Interviewer: The starting design is a 112-residue nanobody against a clan AA aspartic protease from a Bacteroidales bacterium.

The target sequence: MEVIIPIEIVQLEDEHNLHPIVDAKLNGEPIRLVVDTGASHTCIDRKNVKSLIKKNPEDVTNDVVMGIGSRSMKNTILTIKEISIGDLIINDYPVVALKITHINKALKLLGLHAINGLLGSDILFKYNAIIDYKNRCLTFNI

The nanobody sequence: EVQLVESGGGLVQAGGSLRLSCVASGITISNNALAWYRQPPGNERDWVATIVKESTVYADSVKGRFTVSRDNAKNTLYLQMNSLEPEDTATYYCWDVNDKIWGQGTLVTVSS

A model of the two together, with the target as the first chain:
């Protein structure tokens, strides 16, 4: 079964810095994700995670993993009750909470809308994704 | 048999508006990913817009001027083109991403 979703191609700074962006939902709440084949895990902005916990605490199960590495970053793994990308529905899925304020400041300076996270190779590979730059769509085969 | 037939092209003055139609048969377009492309004279086909269900993305060159819509009852995809410029002169094609089928094209000529 094919699930097709439109993508927006956003150009940053130079002509070769192109980023595909897809609309998705976390527990029904709209989010924007950069399709990032260089990300091994799907990541969600910490602000969005905090908002989800506040609104529906039982829809997020906290699987805390101690942050390691940089002082400026703390990574937490959280299980999200539902992630939807078009007709693709993913239940009880672990994501990494990530601080992306710096990225969103850069996007705002260019007059671009904020992003809420990264759609990583974990989901892309699991659902046999095809990134179609020509037709501006992302296809999952499930 | 699946077919896509574009219509509504013609000659229009710069600053004018035109609405193109793409009538589908043999498929229900509400479930398919569809795109508009255009081919300027002597050039390659350029992407214009893609629609999947109710979600639409546009090329930067047409954003704010062109609008894609669909009428499920008529099984028809529309391209509303406003504030037309001579650079919009092209043959416009609809494309079914799922079934990989092109329409025949409809010519739009924008005069200065």
């Amino acid at each position: 079964m094919e699930v097709i979703i439109p993508i927006e191609i956003v150009q940053l700074e130079d002509e070769h810095n192109l980023h595909p962006i897809v609309d998705a939902k976390l527990n029904g709440e709209p989010i924007r994700l950069v399709v990032d084949t260089g990300a091994s895990h799907t990541c969600i902005d910490r602000k969005n995670v905090k908002s989800l916990i506040k609104k529906n605490p039982e829809d997020v199960t906290n699987d805390v993993v101690m942050g390691i590495g940089s002082r400026s970053m703390k990574n937490t793994i959280l299980t999200i009750k539902e992630i939807s990308i078009g007709d693709l529905i993913i239940n009880d899925y672990p994501v990494v909470a990530l601080k992306i304020t710096h990225i969103n400041k850069a996007l705002k300076l260019l007059g671009l809308h904020a992003i809420n996270g990264l759609l990583g190779s974990d989901i892309l590979f699991k659902y046999n994704a095809i990134i179609d730059y020509k037709n501006r769509c992302l296809t999952f085969n499930i | 048999e699946v077919q896509l037939v574009e219509s509504g092209g013609g000659l229009v003055q710069a600053g004018g508006s035109l609405r193109l139609s793409c009538v589908a048969s043999g498929i229900t377009i509400s479930n398919n990913a569809l795109a508009w492309y255009r081919q300027p004279p002597g050039n390659e086909r350029d992407w214009v817009a893609t629609i999947v269900k109710e979600s639409t993305v546009y090329a930067d060159s047409v954003k704010g001027r062109f609008t894609v819509s669909r009428d499920n009852a008529k099984n028809t995809l529309y391209l509303q083109m406003n504030s037309l410029e001579p650079e919009d002169t092209a043959t416009y094609y609809c494309w079914d991403v799922n079934d990989k089928i092109w329409g025949q094209g409809t010519l739009v000529t924008v005069s200065s």

Numbering runs sequentially along each chain, without an antibody scheme. How does the nanobody sit?

Designer: Its Ala33 in CDR1 and Val52, Ser55 and Val57 in CDR2 cover a target strand bearing Ile4 and Pro6, while its Lys53 forms a salt bridge with target Asp87. Framework Tyr37, CDR2 Thr50, and CDR3 Trp95 and Val97 gather around the target's Lys134–Asn135 loop, and framework Trp47 lies against target Arg136. Every structure and outcome here is computed, with no measured affinity behind it.

Interviewer: What happens to binding in the first round, with V52Y and N98S?

Designer: It likely drops sharply. Binder Val52 rests on target Ile4 and Pro6, while binder Asn98 only grazes Glu2 and Ile4. The variant has no reliable pose, so crowding by tyrosine is just a guess.

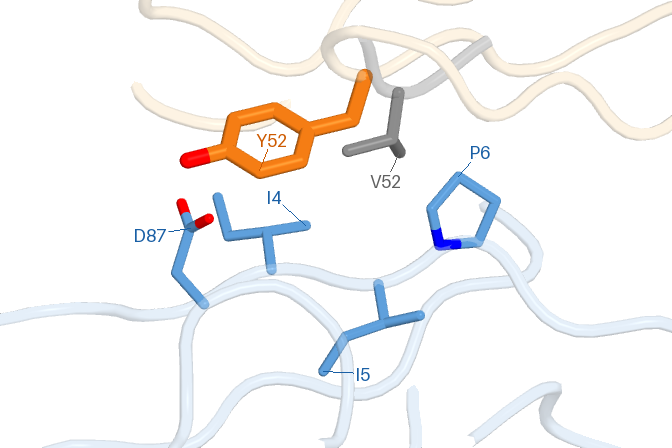
V52Y beside target Ile4, Pro6 and Asp87, with the old side chain gray, the new orange and target residues blue. Each close-up shows one of several predicted models, with close polar atoms joined by dashes; a bond that most other predictions lack is treated as absent in the text.

Interviewer: Rate V57G with V97L: positive, negative or null?

Designer: Strongly negative, most likely, with no dependable pose. Glycine removes the side chain covering target Pro6, and leucine reshapes the one against target Asn135. Either could be responsible.

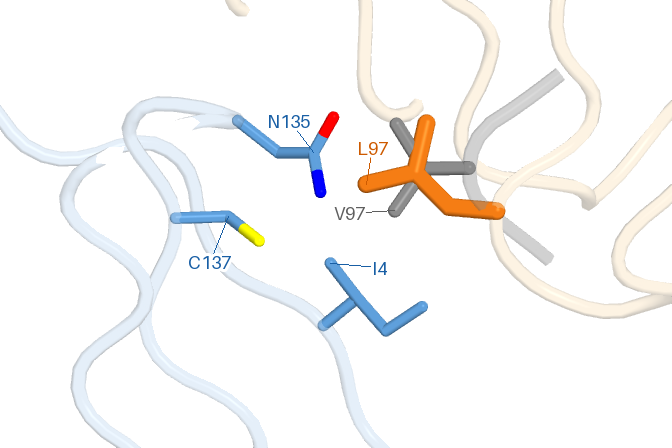
V97L near target Ile4, Asn135 and Cys137.

Interviewer: What is the net effect of A33V and N98F?

Designer: A large predicted loss, and the placement becomes uncertain. Both swaps add bulk near target Ile4, where the binder's small Ala33 already makes contact, so space may be short.

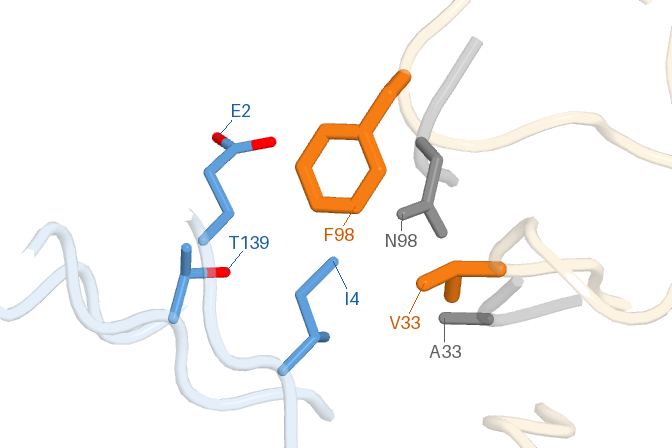
N98F and A33V near target Glu2, Ile4 and Thr139.

Interviewer: Is A33I with K53R enhancing, neutral or detrimental?

Designer: Very detrimental in the prediction, which settles on no pose. Arginine keeps the positive charge facing target Asp87, so I suspect the larger isoleucine against Ile4, though the swaps aren't separated.

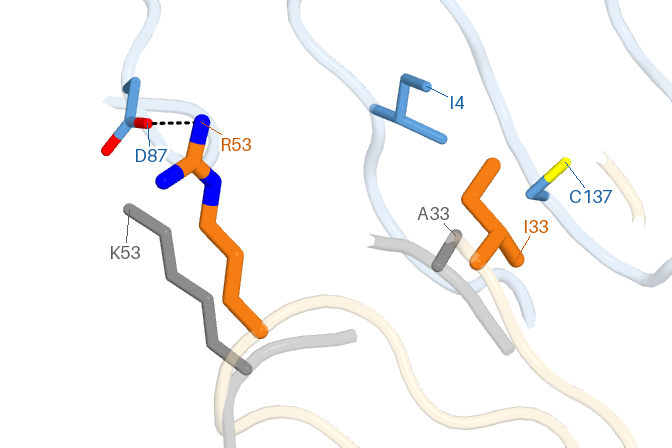
K53R and A33I near target Ile4, Asp87 and Cys137.

Interviewer: After V52T and T56A, does binding go down?

Designer: No, it is predicted to rise, making this the current lead. Threonine keeps valine's branched shape, adds a hydroxyl, and touches target Ile5 as well as Ile4 and Pro6. Binder position 56 has no lasting contact either way. The binder's Glu54 now meets target Gly86, close to the like-charged Asp87.

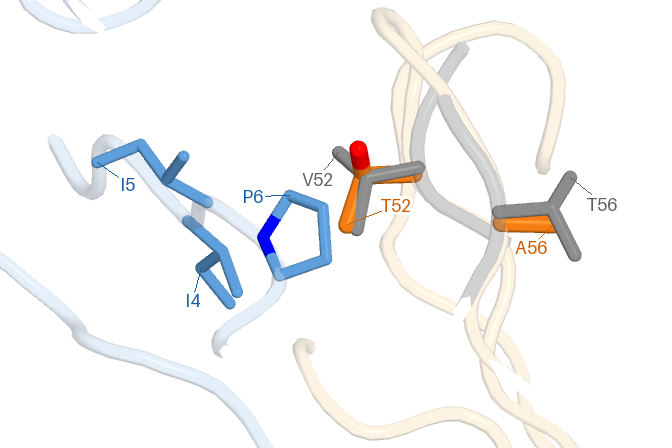
V52T and T56A with target Ile4, Ile5 and Pro6.

Interviewer: What happens with E54S and W95Y?

Designer: Binding likely goes up, and both carry forward. Serine gives up the Gly86 packing and only brushes target Ile5 and Pro6, but it plausibly relieves repulsion from Asp87, against which binder Lys53 now also packs. Tyr95 rests on target Asn135, where tryptophan made a hydrogen bond.

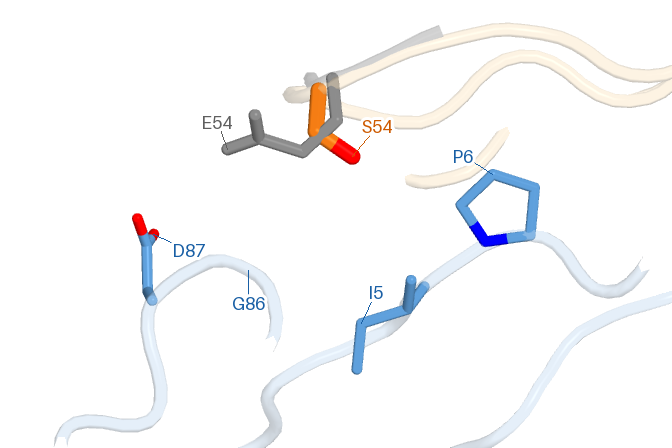
E54S near target Ile5, Pro6, Gly86 and Asp87.

Interviewer: How would you rate T50N with Y95W?

Designer: Heavily negative, most likely, without a trustworthy pose. Binder Thr50 hydrogen-bonds to the backbone of target Asn135, and asparagine may not reproduce that geometry. Tryptophan at 95 was compatible with earlier poses, which points tentatively to position 50.

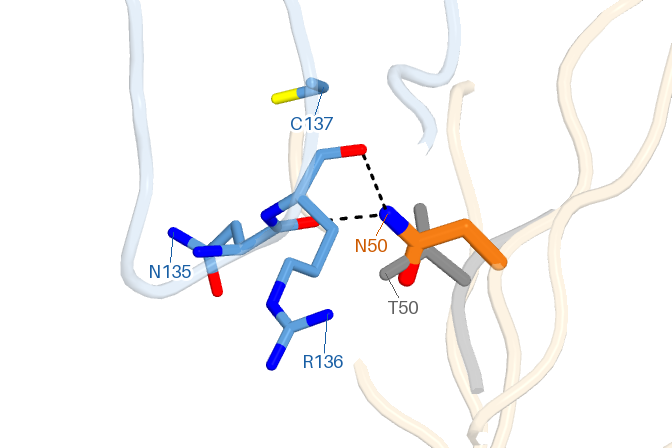
T50N near target Asn135, Arg136 and Cys137.

Interviewer: What is the net effect of K53L and S55G?

Designer: Essentially none is predicted, so the current lead stays. Leucine loses the salt bridge and scarcely reaches target Asp87, while position 55 skims Pro6 before and after. Either the bridge matters little or glycine offsets its loss.

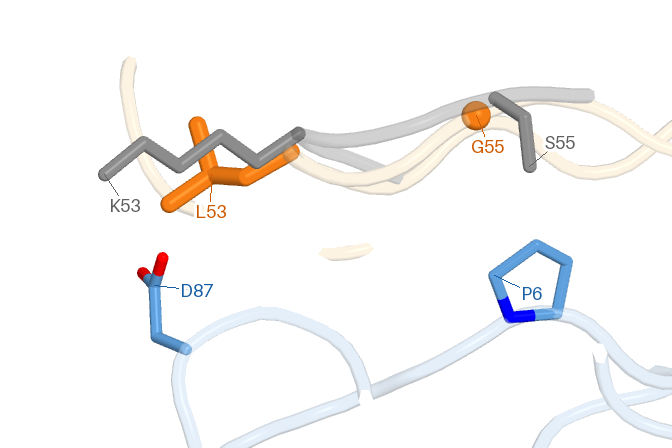
K53L and S55G with target Pro6 and Asp87.

Interviewer: How do you classify S55G with V97I?

Designer: Enhancing, by prediction, and both join the current lead. Isoleucine keeps valine's contact with target Asn135, and its extra carbon reaches Cys137. Gly55 still only skims Pro6. The added packing is a plausible cause, but glycine may contribute.

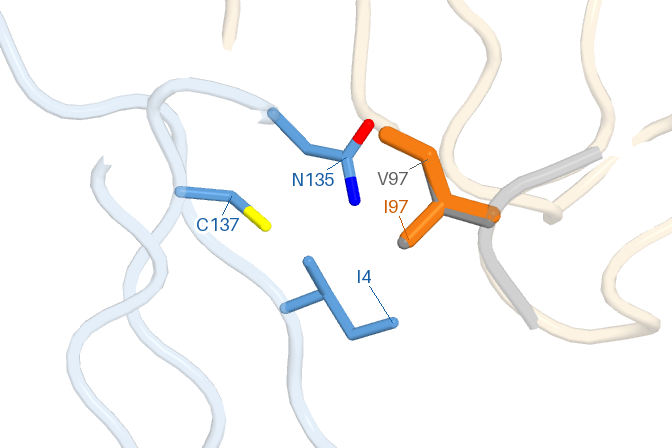
V97I near target Ile4, Asn135 and Cys137.

Interviewer: Does binding fall after T52V and Y95W?

Designer: Yes, predicted binding falls. Valine touches the same target Ile4, Ile5 and Pro6 as threonine, and tryptophan regains its hydrogen bond to Asn135. Those contacts don't explain the decline, but the predictions prefer Thr52 and Tyr95 as a pair.

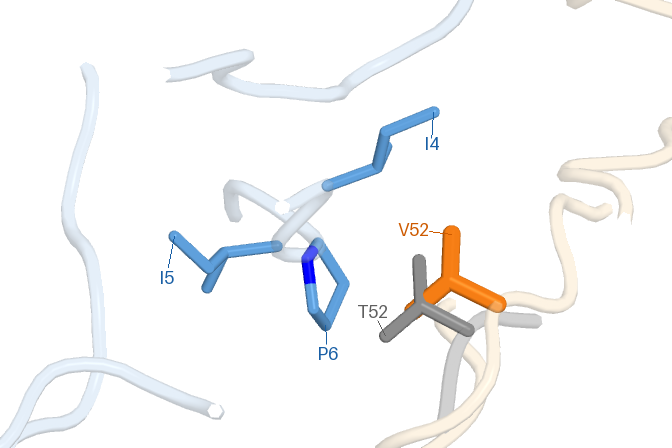
T52V against target Ile4, Ile5 and Pro6.

Interviewer: What becomes of binding with S54R and G55L?

Designer: It likely falls steeply. Arginine loses serine's light touches on the target strand and Gly86, finding no stable partner. Leucine does pack on target Pro6, but this CDR2 turn may need small residues or glycine's flexibility.

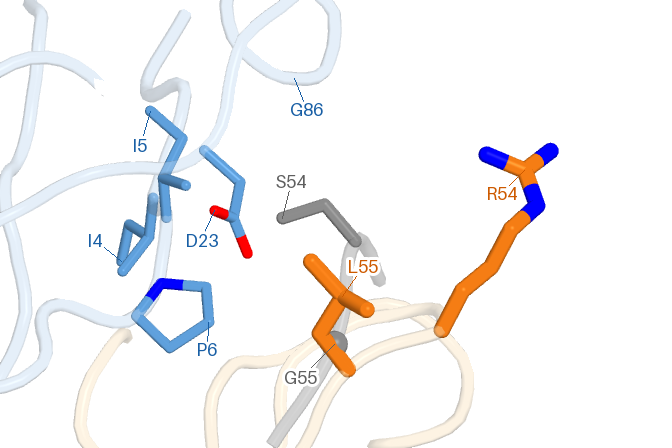
S54R and G55L near target Ile4, Pro6, Asp23 and Gly86.

Interviewer: Is S54I with V57F positive, negative or null?

Designer: Strongly negative, most likely. Isoleucine packs on target Pro6 and Gly86, which serine only brushes, and phenylalanine covers Pro6, Ile7 and Glu8, just as valine does in the current lead. The contacts show no clear cause, though the bulk may strain the fit.

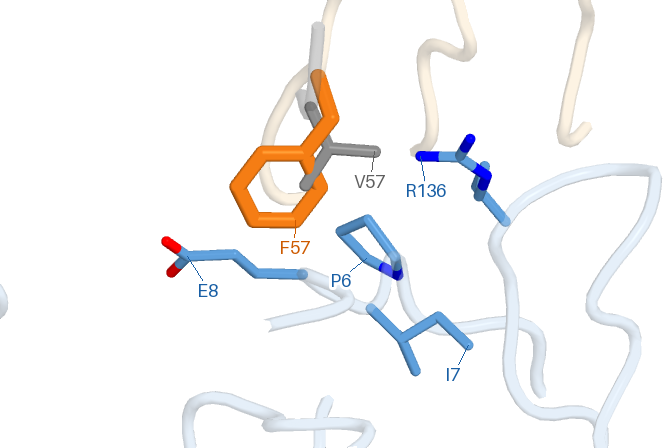
V57F beside target Pro6, Ile7, Glu8 and Arg136.

Interviewer: What do A33W and Y95N do overall?

Designer: They bring a large predicted loss and no credible pose. Tryptophan may be too big for alanine's place against target Ile4, and asparagine removes the aromatic ring lying on target Asn135.

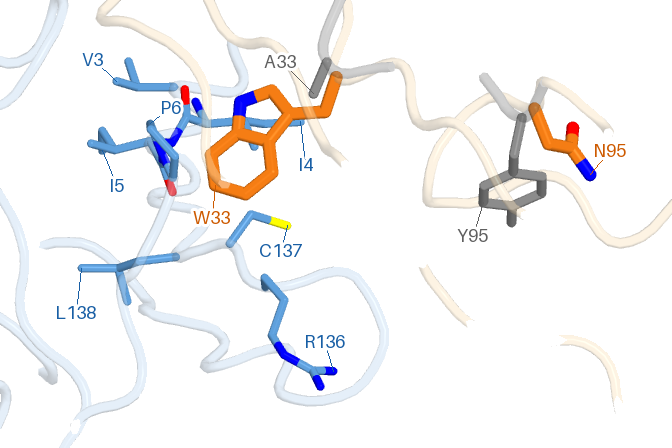
A33W and Y95N, laid onto the earlier design's pose, near target Ile4, Pro6, Arg136 and Cys137.

Interviewer: Enhancing, neutral or detrimental for V57T with I97L?

Designer: Severely detrimental, as modelled. Threonine keeps target Pro6 and Ile7 and gains a hydrogen bond to the Ile7 backbone, but loses Glu8. Leucine keeps target Asn135 and loses Cys137. The new bond apparently cannot make up for the lost packing.

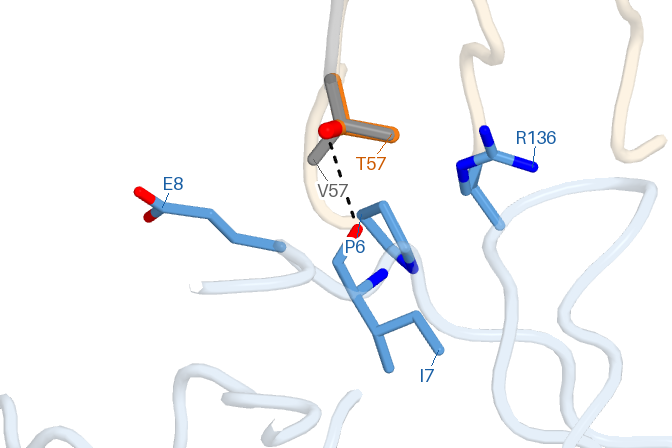
V57T beside target Pro6, Ile7, Glu8 and Arg136.

Interviewer: Does binding go down with T52V and I97Y?

Designer: Yes, far down in the prediction, with no convincing pose. Valine at 52 has sat on the target's Ile4 and Pro6 before, so the likelier problem is tyrosine's ring in isoleucine's space beside Asn135 and Cys137.

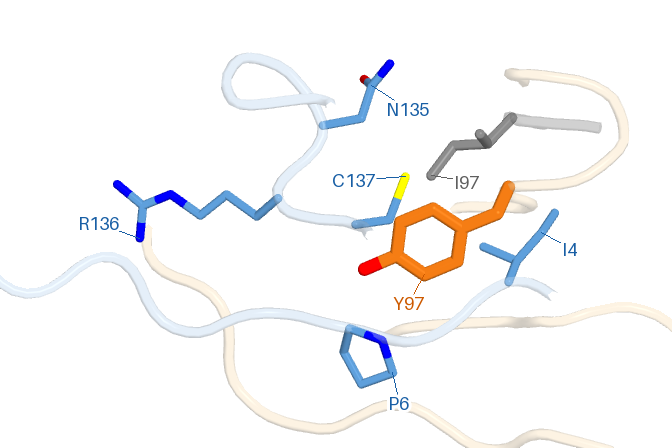
I97Y near target Ile4, Asn135, Arg136 and Cys137.

Interviewer: What happens with T52I and S54A?

Designer: Binding likely drops a long way. Isoleucine meets the same three target residues as threonine, while alanine retains only a faint touch on Pro6. Both swaps remove a hydroxyl, which may matter, but the contacts don't settle it.

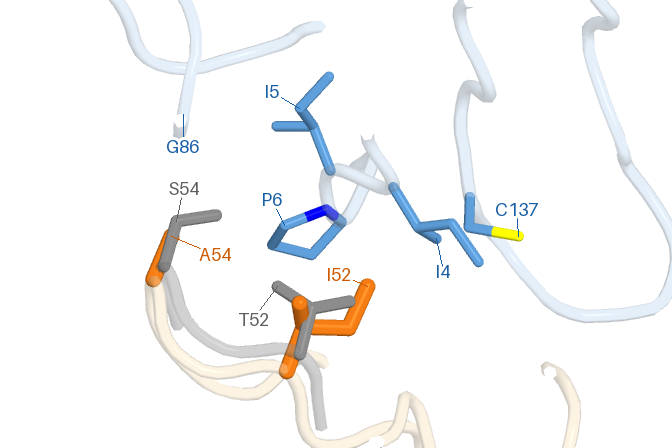
T52I and S54A near target Ile4, Ile5, Pro6 and Gly86.

Interviewer: Which design comes out best?

Designer: The one from round nine, carrying V52T, E54S, S55G, T56A, W95Y and V97I. It has a confidently modelled interface and is predicted to bind far better than the start.

Its sequence: EVQLVESGGGLVQAGGSLRLSCVASGITISNNALAWYRQPPGNERDWVATITKSGAVYADSVKGRFTVSRDNAKNTLYLQMNSLEPEDTATYYCYDINDKIWGQGTLVTVSS

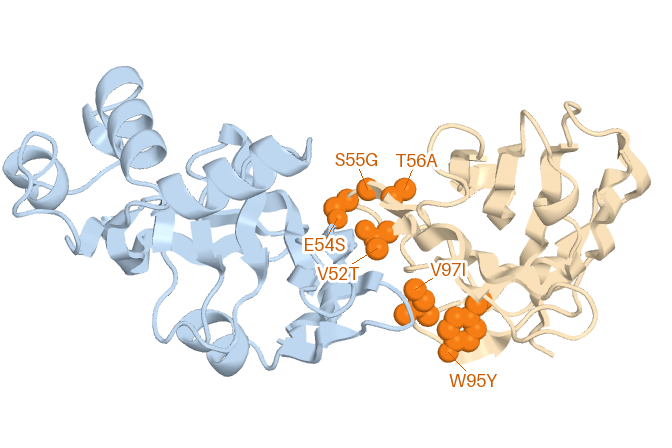
The final complex, with the target pale blue, the binder pale orange and side chains that differ from the start as orange spheres.

Interviewer: What does this target want from a binder?

Designer: The predictions favor compact side chains along the target strand from Ile4 to Glu8: binder Ala33, Thr52 and Val57, with small Ser54 and Gly55 in the turn. Around target Asn135, they favor Tyr95 for aromatic packing and Ile97 to reach Cys137. The best design also keeps the hydrogen bonds from binder Tyr37 and Thr50, and Trp47 against target Arg136, though 37 and 47 are never varied. Binder Lys53 complements target Asp87 but may be dispensable.

They argue against enlarging binder positions 33, 52, 54, 55 or 57, placing leucine or tyrosine at 97, or putting negative charge near target Asp87. Since every swap comes paired with another, these preferences for single positions remain inferences.